Mutating a nanobody against a Caulobacteraceae monooxygenase family protein

The target is an antibiotic biosynthesis monooxygenase family protein from Caulobacteraceae.

Target sequence, possibly a single domain: MTTPVLEIAEFRTTGETSDFVAAAEAITPWLAAQPGFRARRLAQIEEGAWIDCVEWDDMESAKSAADRIMETDTAASFMARIDFSSLTMRHARIVISR

Starting nanobody, numbered sequentially: QVQLQESGGGLVQPGGSLRLSCAASGFIRGTDIMSWVRQAPGEGREWVSRIIVGVGLTYYADSVKGRFTIARDNVKNTLYLLMDSLKSDDTAVYYCARTDIYNIQTDDADYWGQGTQVTVSS

The two are predicted to dock like this:
């Protein structure tokens, strides 16, 4: 039995929005190929502030993908643009999905 | 289980340098964030520097940028804080800390070392 989860990162960025969006988009093909990946939504809350939301089949899928992405150059480019002091990360169990 | 042991603290004159070490035992994952945190007498804890283990990205508090360098030796599983141009304001107990990126919602860490005293005094 799978328990689908929503992985939610909220953070501020440094530098140009277009550069950040390009770096974030560069990881999409890798994410889409990961076991258990369902969907991703990167949303802007206000200038320089973001929520990156990824849906996974279960918590194990999310954790496994996180381990693998840390071995990629793509993650380094994306994360370098994030103000780490502003970063929060959480996972939520999906109870309603349409 | 992770255990952390700091060393390298001591008494140094203003403008001097020190290298702190943190020996980590147990398994360290790429999603781990290793940090240096300091606490001056009568003060709260202050995050000084962090490194995301897997990607090697480093972060510094504004108060130490340009003076402190965080580094990690993967072979020895040891975290370092290289401190240059030390000021009296840097006097504190320095702790090594480990957090998982998934638990970053608070400033608390999952594991803490016992701390090493740094005293900057003429």
């Amino acid at each position: 039995m799978t328990t689908p989860v929503l992985e939610i990162a909220e953070f501020r960025t440094t530098g140009e929005t277009s550069d950040f969006v390009a770096a974030a988009e560069a990881i999409t093909p890798w994410l889409a190929a990961q076991p258990g990946f369902r969907a991703r939504r990167l949303a802007q809350i206000e200038e320089g502030a973001w929520i990156d939301c990824v849906e996974w089949d279960d918590m194990e899928s999310a954790k496994s993908a996180a381990d693998r992405i840390m071995e990629t150059d793509t993650a380094a480019s994306f994360m370098a643009r994030i103000d780490f002091s502003s970063l929060t990360m959480r996972h939520a169990r999906i109870v309603i999905s349409r | 289980q992770v255990q952390l042991q700091e060393s390298g603290g001591g008494l140094v004159q203003p403008g001097g340098s020190l290298r702190l070490s943190c020996a980590a035992s147990g398994f360290i994952r790429g999603t781990d964030i290793m940090s240096w945190v300091r606490q001056a007498p009568g003060e709260g804890r202050e995050w000084v520097s962090r490194i995301i283990v897997g990607v090697g990205l480093t972060y510094y508090a504004d108060s130490v940028k340009g003076r402190f360098t965080i580094a990690r030796d993967n072979v020895k599983n040891t975290l370092y804080l290289l401190m240059d141009s030390l000021k009296s304001d840097d006097t504190a107990v320095y702790y090594c800390a480990r957090t998982d990126i998934y638990n970053i919602q608070t400033d608390d860490a999952d594991y803490w070392g016992q701390g090493t005293q740094v005293t900057v005094s003429s």

Nothing here is measured in a lab: the structures and the effect of every mutation are a model's predictions.

Round 1 makes R29T in the nanobody's CDR1, and it underperforms the starting design in silico. The arginine forms a salt bridge with target D67, which a short, neutral threonine cannot make. The model cannot place the variant reliably, though, so the cause is uncertain.

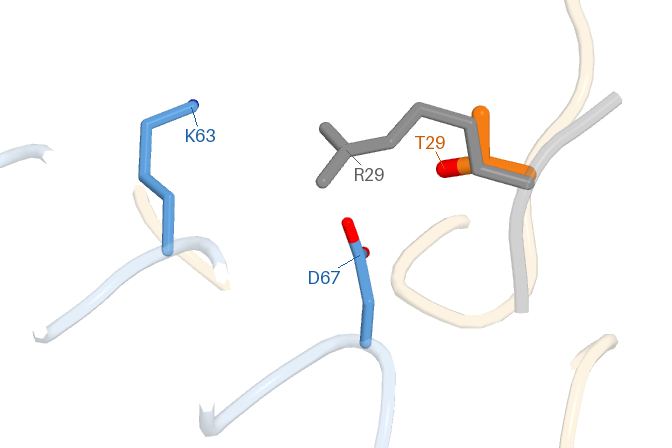
R29T near target K63 and D67, with the old side chain gray, the new one orange and target residues blue. Here and below, any dashes link polar atoms that lie close in one sampled model; the text counts only contacts that most of the models share.

Round 2 tries G54Y+Y59W in CDR2, which is less likely to bind, by the model. G54 grazes target M70, while Y59 rests on target F84 and hydrogen bonds to the M79 backbone. Either larger side chain might crowd the interface, but no dependable structure emerges to show which.

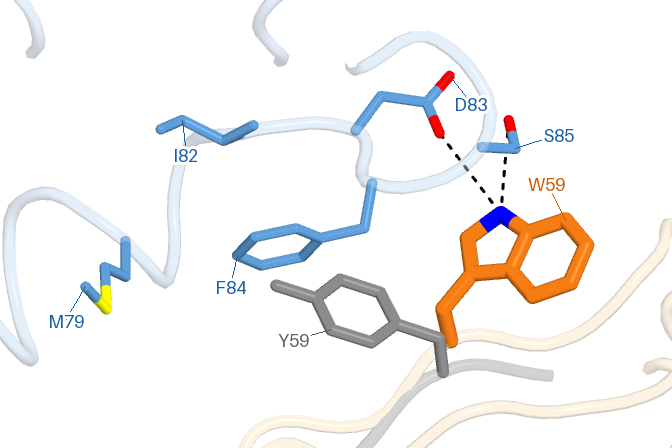
Y59W beside target M79, I82 and F84.

In round 3, the CDR3 mutation Q105D underperforms in silico. The glutamine hydrogen bonds to the backbone of target M89. A negative charge may be unwelcome there, although the variant's placement is too uncertain to tell.

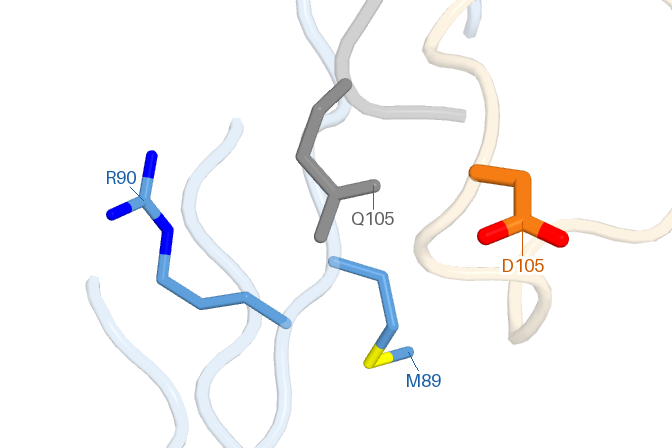
Q105D laid onto the earlier design's pose, near target M89 and R90.

Round 4 brings I104Y, which outperforms the start in silico and becomes the current lead. Isoleucine lies against target F84, L87, T88 and M89. Tyrosine still touches F84 and L87 and adds a hydrogen bond to the F84 backbone, while its own backbone bonds with that of M89. A ring tipped with a hydroxyl seems to suit this mix of greasy side chains and exposed backbone.

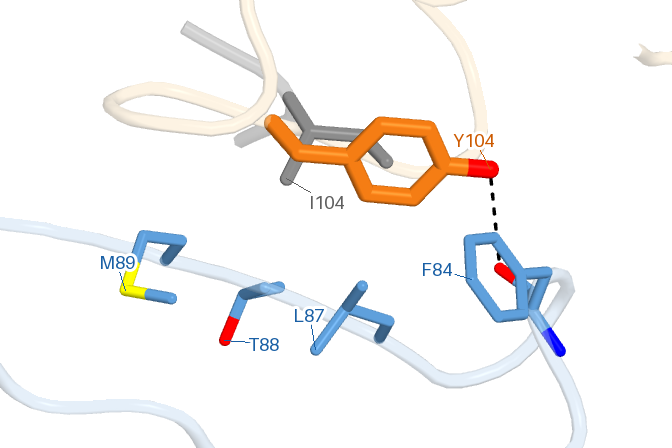
I104Y among target F84, L87, T88 and M89.

With G54F+Y104L, round 5 is far less likely to bind than the current lead, by the model. Leucine lacks the tyrosine's ring and hydroxyl, and phenylalanine adds bulk beside target M70. The model settles on no clear arrangement, and either mutation could be responsible.

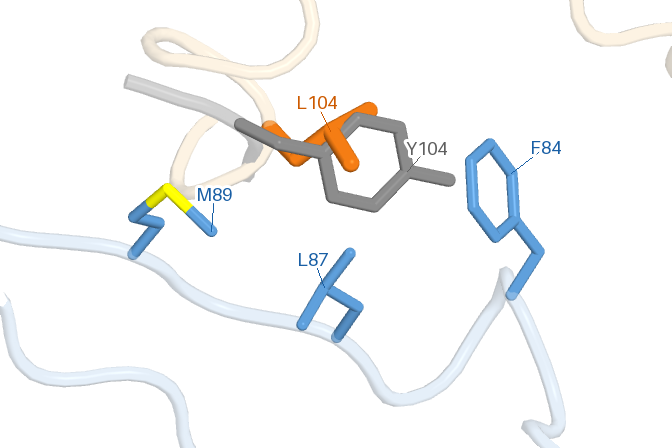
Y104L near target F84, L87 and M89.

Round 6 tests Y102W. It outperforms in silico and is carried forward. Tryptophan gives up the tyrosine's hydrogen bond to the backbone of target K63, but keeps contact with K63, A66 and H91 and also reaches A62. Covering this helix with a broader ring apparently matters more than that bond.

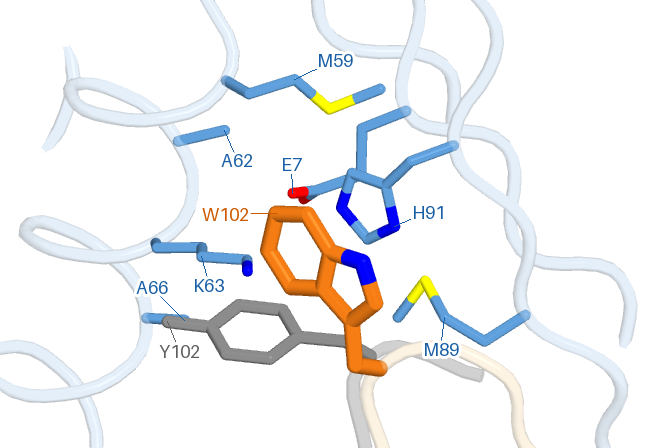
Y102W against target A62, K63, A66 and H91.

Round 7 pairs G30N+Y59F, and the model finds it more likely to bind, so both mutations stay. Where glycine only skims target M70, asparagine sits against it and hydrogen bonds to E71 and the D67 backbone. Binder F59 loses the tyrosine's bond to the target M79 backbone but touches A80 as well as F84. The new polar contacts plausibly help, though neither mutation is tested alone.

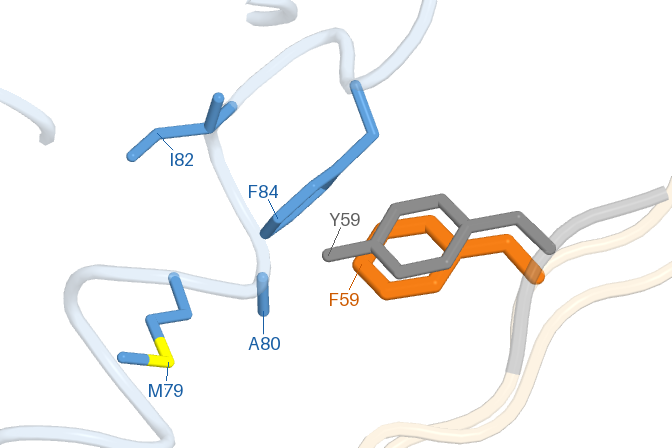
Y59F beside target M79, A80 and F84.

T31M+G54K, in round 8, underperforms badly in silico. Position 31 shifts from target A66 and M70 to D67 and M70, and the lysine reaches target E71. Meanwhile binder N30 loses its hold on M70 and E71, and binder V55 loses its backbone bond with M70. The longer side chains appear to disturb their neighbors.

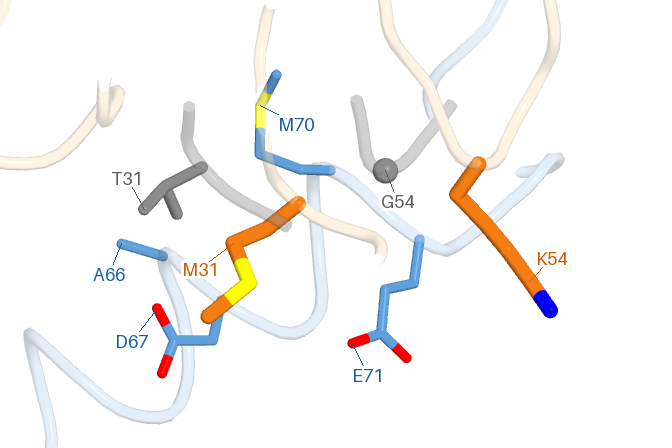
T31M+G54K around target A66, D67, M70 and E71.

Round 9 takes Y104L alone, and it is less likely to bind, by the model. Leucine keeps the contact with target L87 and the backbone bond with M89, but loses both the packing and the hydrogen bond at F84. This suggests that the tyrosine's value lies largely in engaging F84.

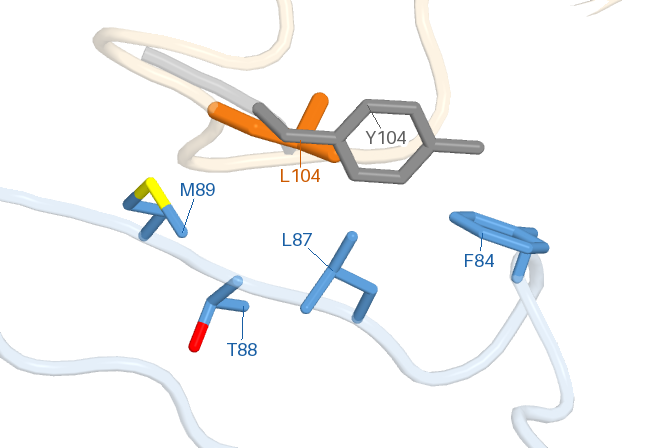
Y104L among target F84, L87, T88 and M89.

Round 10, T31S+I101F, underperforms the current lead in silico. Serine trades threonine's packing against target A66 and M70 for a hydrogen bond to D67. Phenylalanine gains target M79 and M89 but leaves F84, and binder W102 slips off A66. The new contacts may not repay the lost packing.

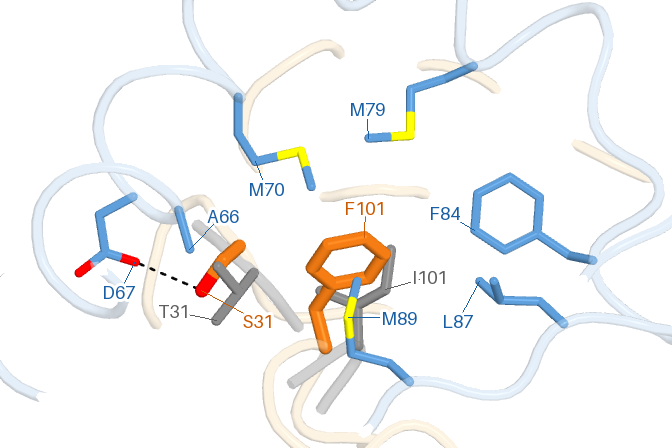
T31S+I101F with target A66, D67, M70, M79 and F84.

The model rates round 11, L57M+T106N, less likely to bind. Methionine adds target A76 to the leucine's M79 and A80. Asparagine has a backbone bond with target L87 but lacks threonine's packing along S85, S86 and L87. Binder N30, I52 and V55 also shed contacts, so the cost may be spread out.

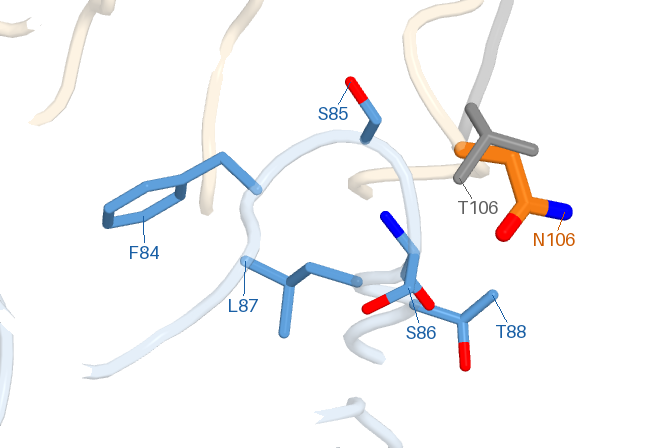
T106N along target S85, S86 and L87.

Round 12 combines T31K+W102T and underperforms by a wide margin in silico. It removes the large ring spanning target M59, A62, K63, A66 and H91, and puts a charge where T31 meets nonpolar A66 and M70. Both look costly, but there is no trustworthy structure to check.

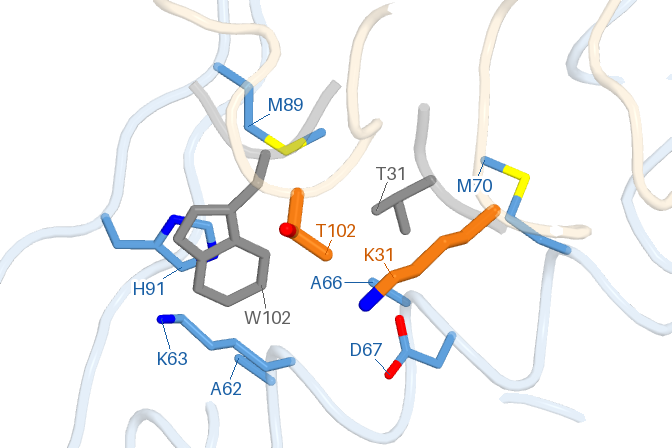
T31K+W102T near target K63, A66, M70 and H91.

In round 13, R29G+D32S outperforms in silico and takes over as the current lead. The salt bridge to target D67 disappears, and neither G29 nor position 32, before or after, steadily touches the target. The contacts do not explain the gain, but the bridge is evidently dispensable in this combination.

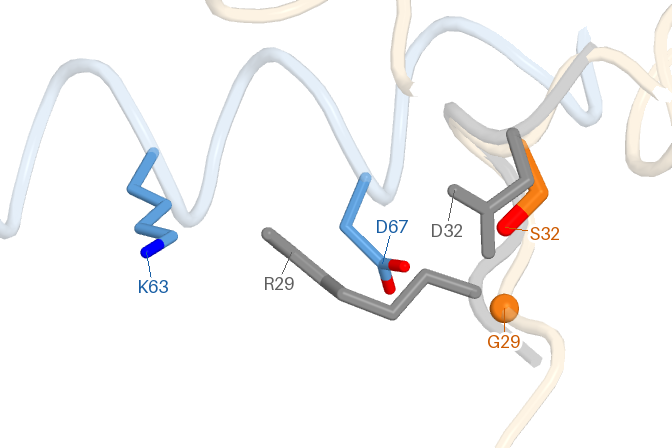
R29G+D32S with target K63 and D67.

Round 14 introduces G54Y+V55M, which is much less likely to bind, by the model. Binder V55 nestles against target M70, A76 and M79 and shares a backbone bond with M70, which G54 brushes. The variant has no reliable placement, but this turn may lack room for bigger residues.

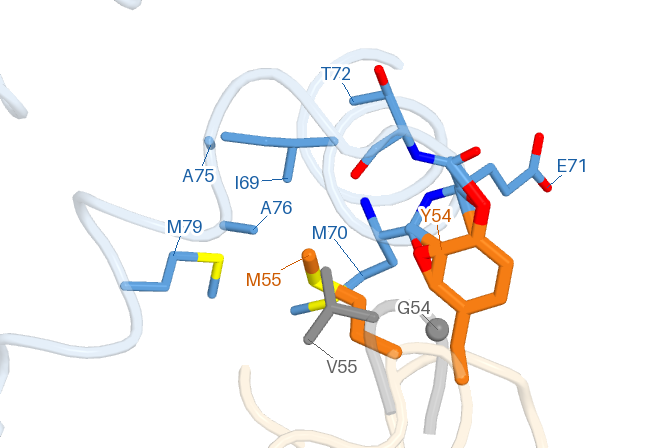
G54Y+V55M facing target M70, A76 and M79.

Round 15 makes T106R, which performs about level with the current lead in silico and is not kept. Arginine preserves the backbone bond with target L87, shifts some packing from L87 to T88 and hydrogen bonds to the S86 backbone. Binder R50 also picks up target F84 and S85, yet these additions bring no clear predicted benefit.

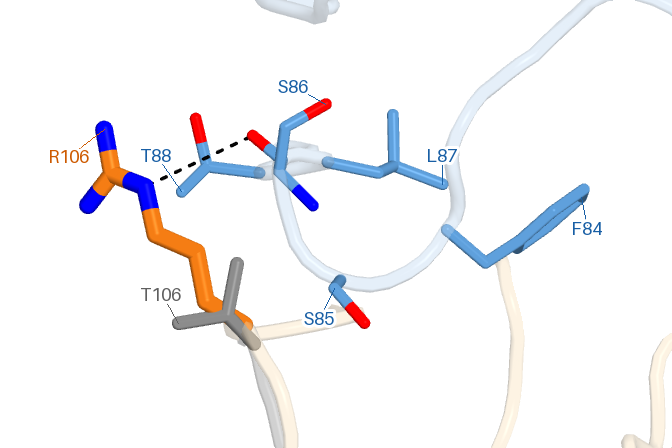
T106R along target S85, S86, L87 and T88.

F59I+T106F, in round 16, is about as likely to bind, by the model, so the current lead stands. Isoleucine touches target F84 just as phenylalanine does. Binder F106 only skirts target F84 through L87, without threonine's closer contacts. Both positions seem tolerant, unless the effects cancel.

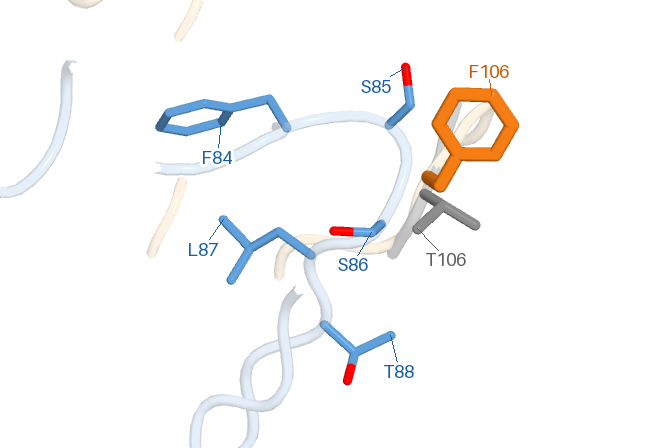
T106F beside target F84, S85, S86 and L87.

Round 17 tries Q105N+T106R. The pair outperforms in silico and is adopted. Arginine lies along target S85, S86 and T88 and keeps the backbone bond with L87, while binder R50 and D107 gain hydrogen bonds to S85. Since T106R alone changes little, Q105N appears to matter, alone or in partnership. Its own contacts, faint before and after, do not show why.

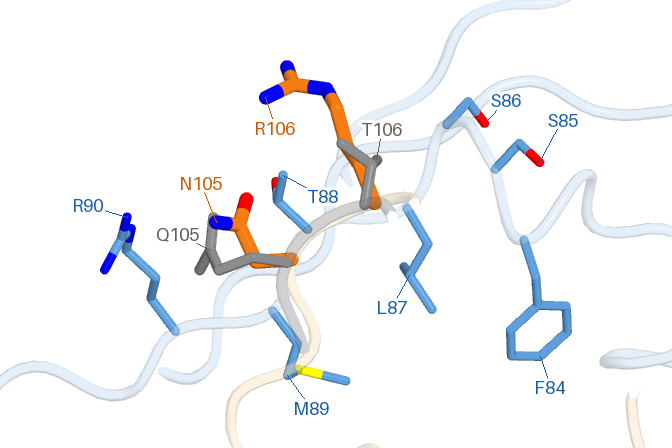
Q105N+T106R near target S85, S86, L87 and T88.

Round 18, W102Y+Y104L, underperforms heavily in silico. Tyrosine swaps tryptophan's packing on target A62 for a bond to its backbone, and the hydrogen bond to H91 goes. Leucine loses the bonds to target F84 and M89, and binder R106 loses its bond with L87. The result agrees with rounds 6 and 9, and suggests that CDR3 loosens.

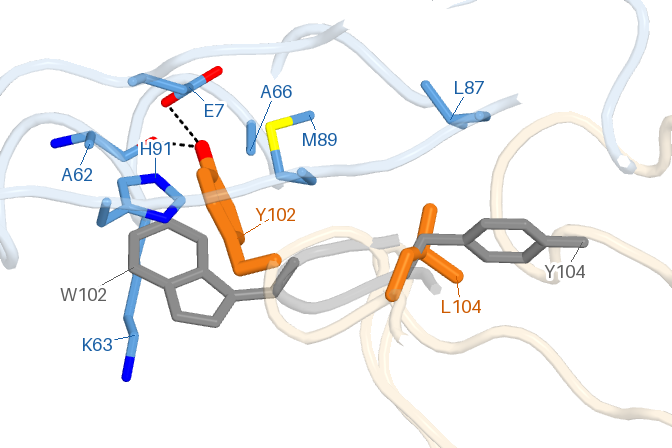
W102Y+Y104L with target A62, A66, L87, M89 and H91.

The best design comes from round 17 and carries R29G+G30N+D32S+Y59F+Y102W+I104Y+Q105N+T106R. By the model, it is far more likely to bind than the start, and its interface is confidently predicted.

Final sequence: QVQLQESGGGLVQPGGSLRLSCAASGFIGNTSIMSWVRQAPGEGREWVSRIIVGVGLTFYADSVKGRFTIARDNVKNTLYLLMDSLKSDDTAVYYCARTDIWNYNRDDADYWGQGTQVTVSS

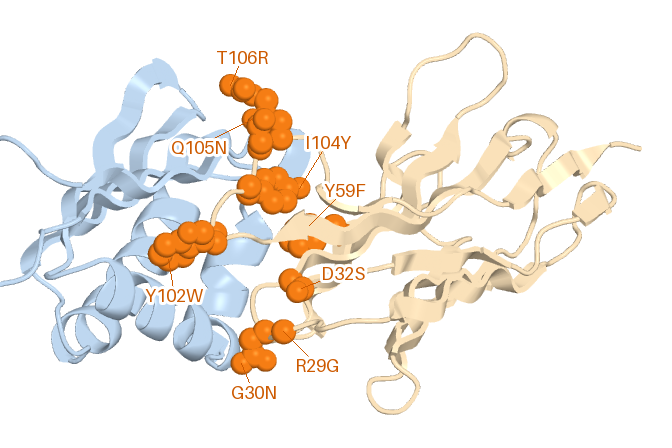
The final complex, with the target pale blue, the binder pale orange and side chains that differ from the start as orange spheres.

Against this target, the predictions most clearly favor two aromatic residues in CDR3, each supported by a single mutation. Tryptophan at 102 covers the target helix around A62 and A66 and reaches H91. Tyrosine at 104 engages target F84 and L87 while its backbone pairs with M89. Around them, nonpolar side chains at binder positions 33, 52, 55, 57, 59 and 101 cover the target's M70, M79, A80 and F84.

At the edges, the predictions favor polar residues: binder N30 toward target E71, binder R50 and D107 toward target S85, and N105 together with R106. Binder G29 with S32 is also favored, despite making no steady contact. The gains at these edges all come from paired mutations, so individual credit is uncertain.

The changes to avoid are leucine at 104, a smaller side chain at 102, aspartate at 105 and threonine at 29. Glycine at 54 and threonine at 31 are best left alone, since every variant replacing them underperforms in silico, though always alongside a second mutation.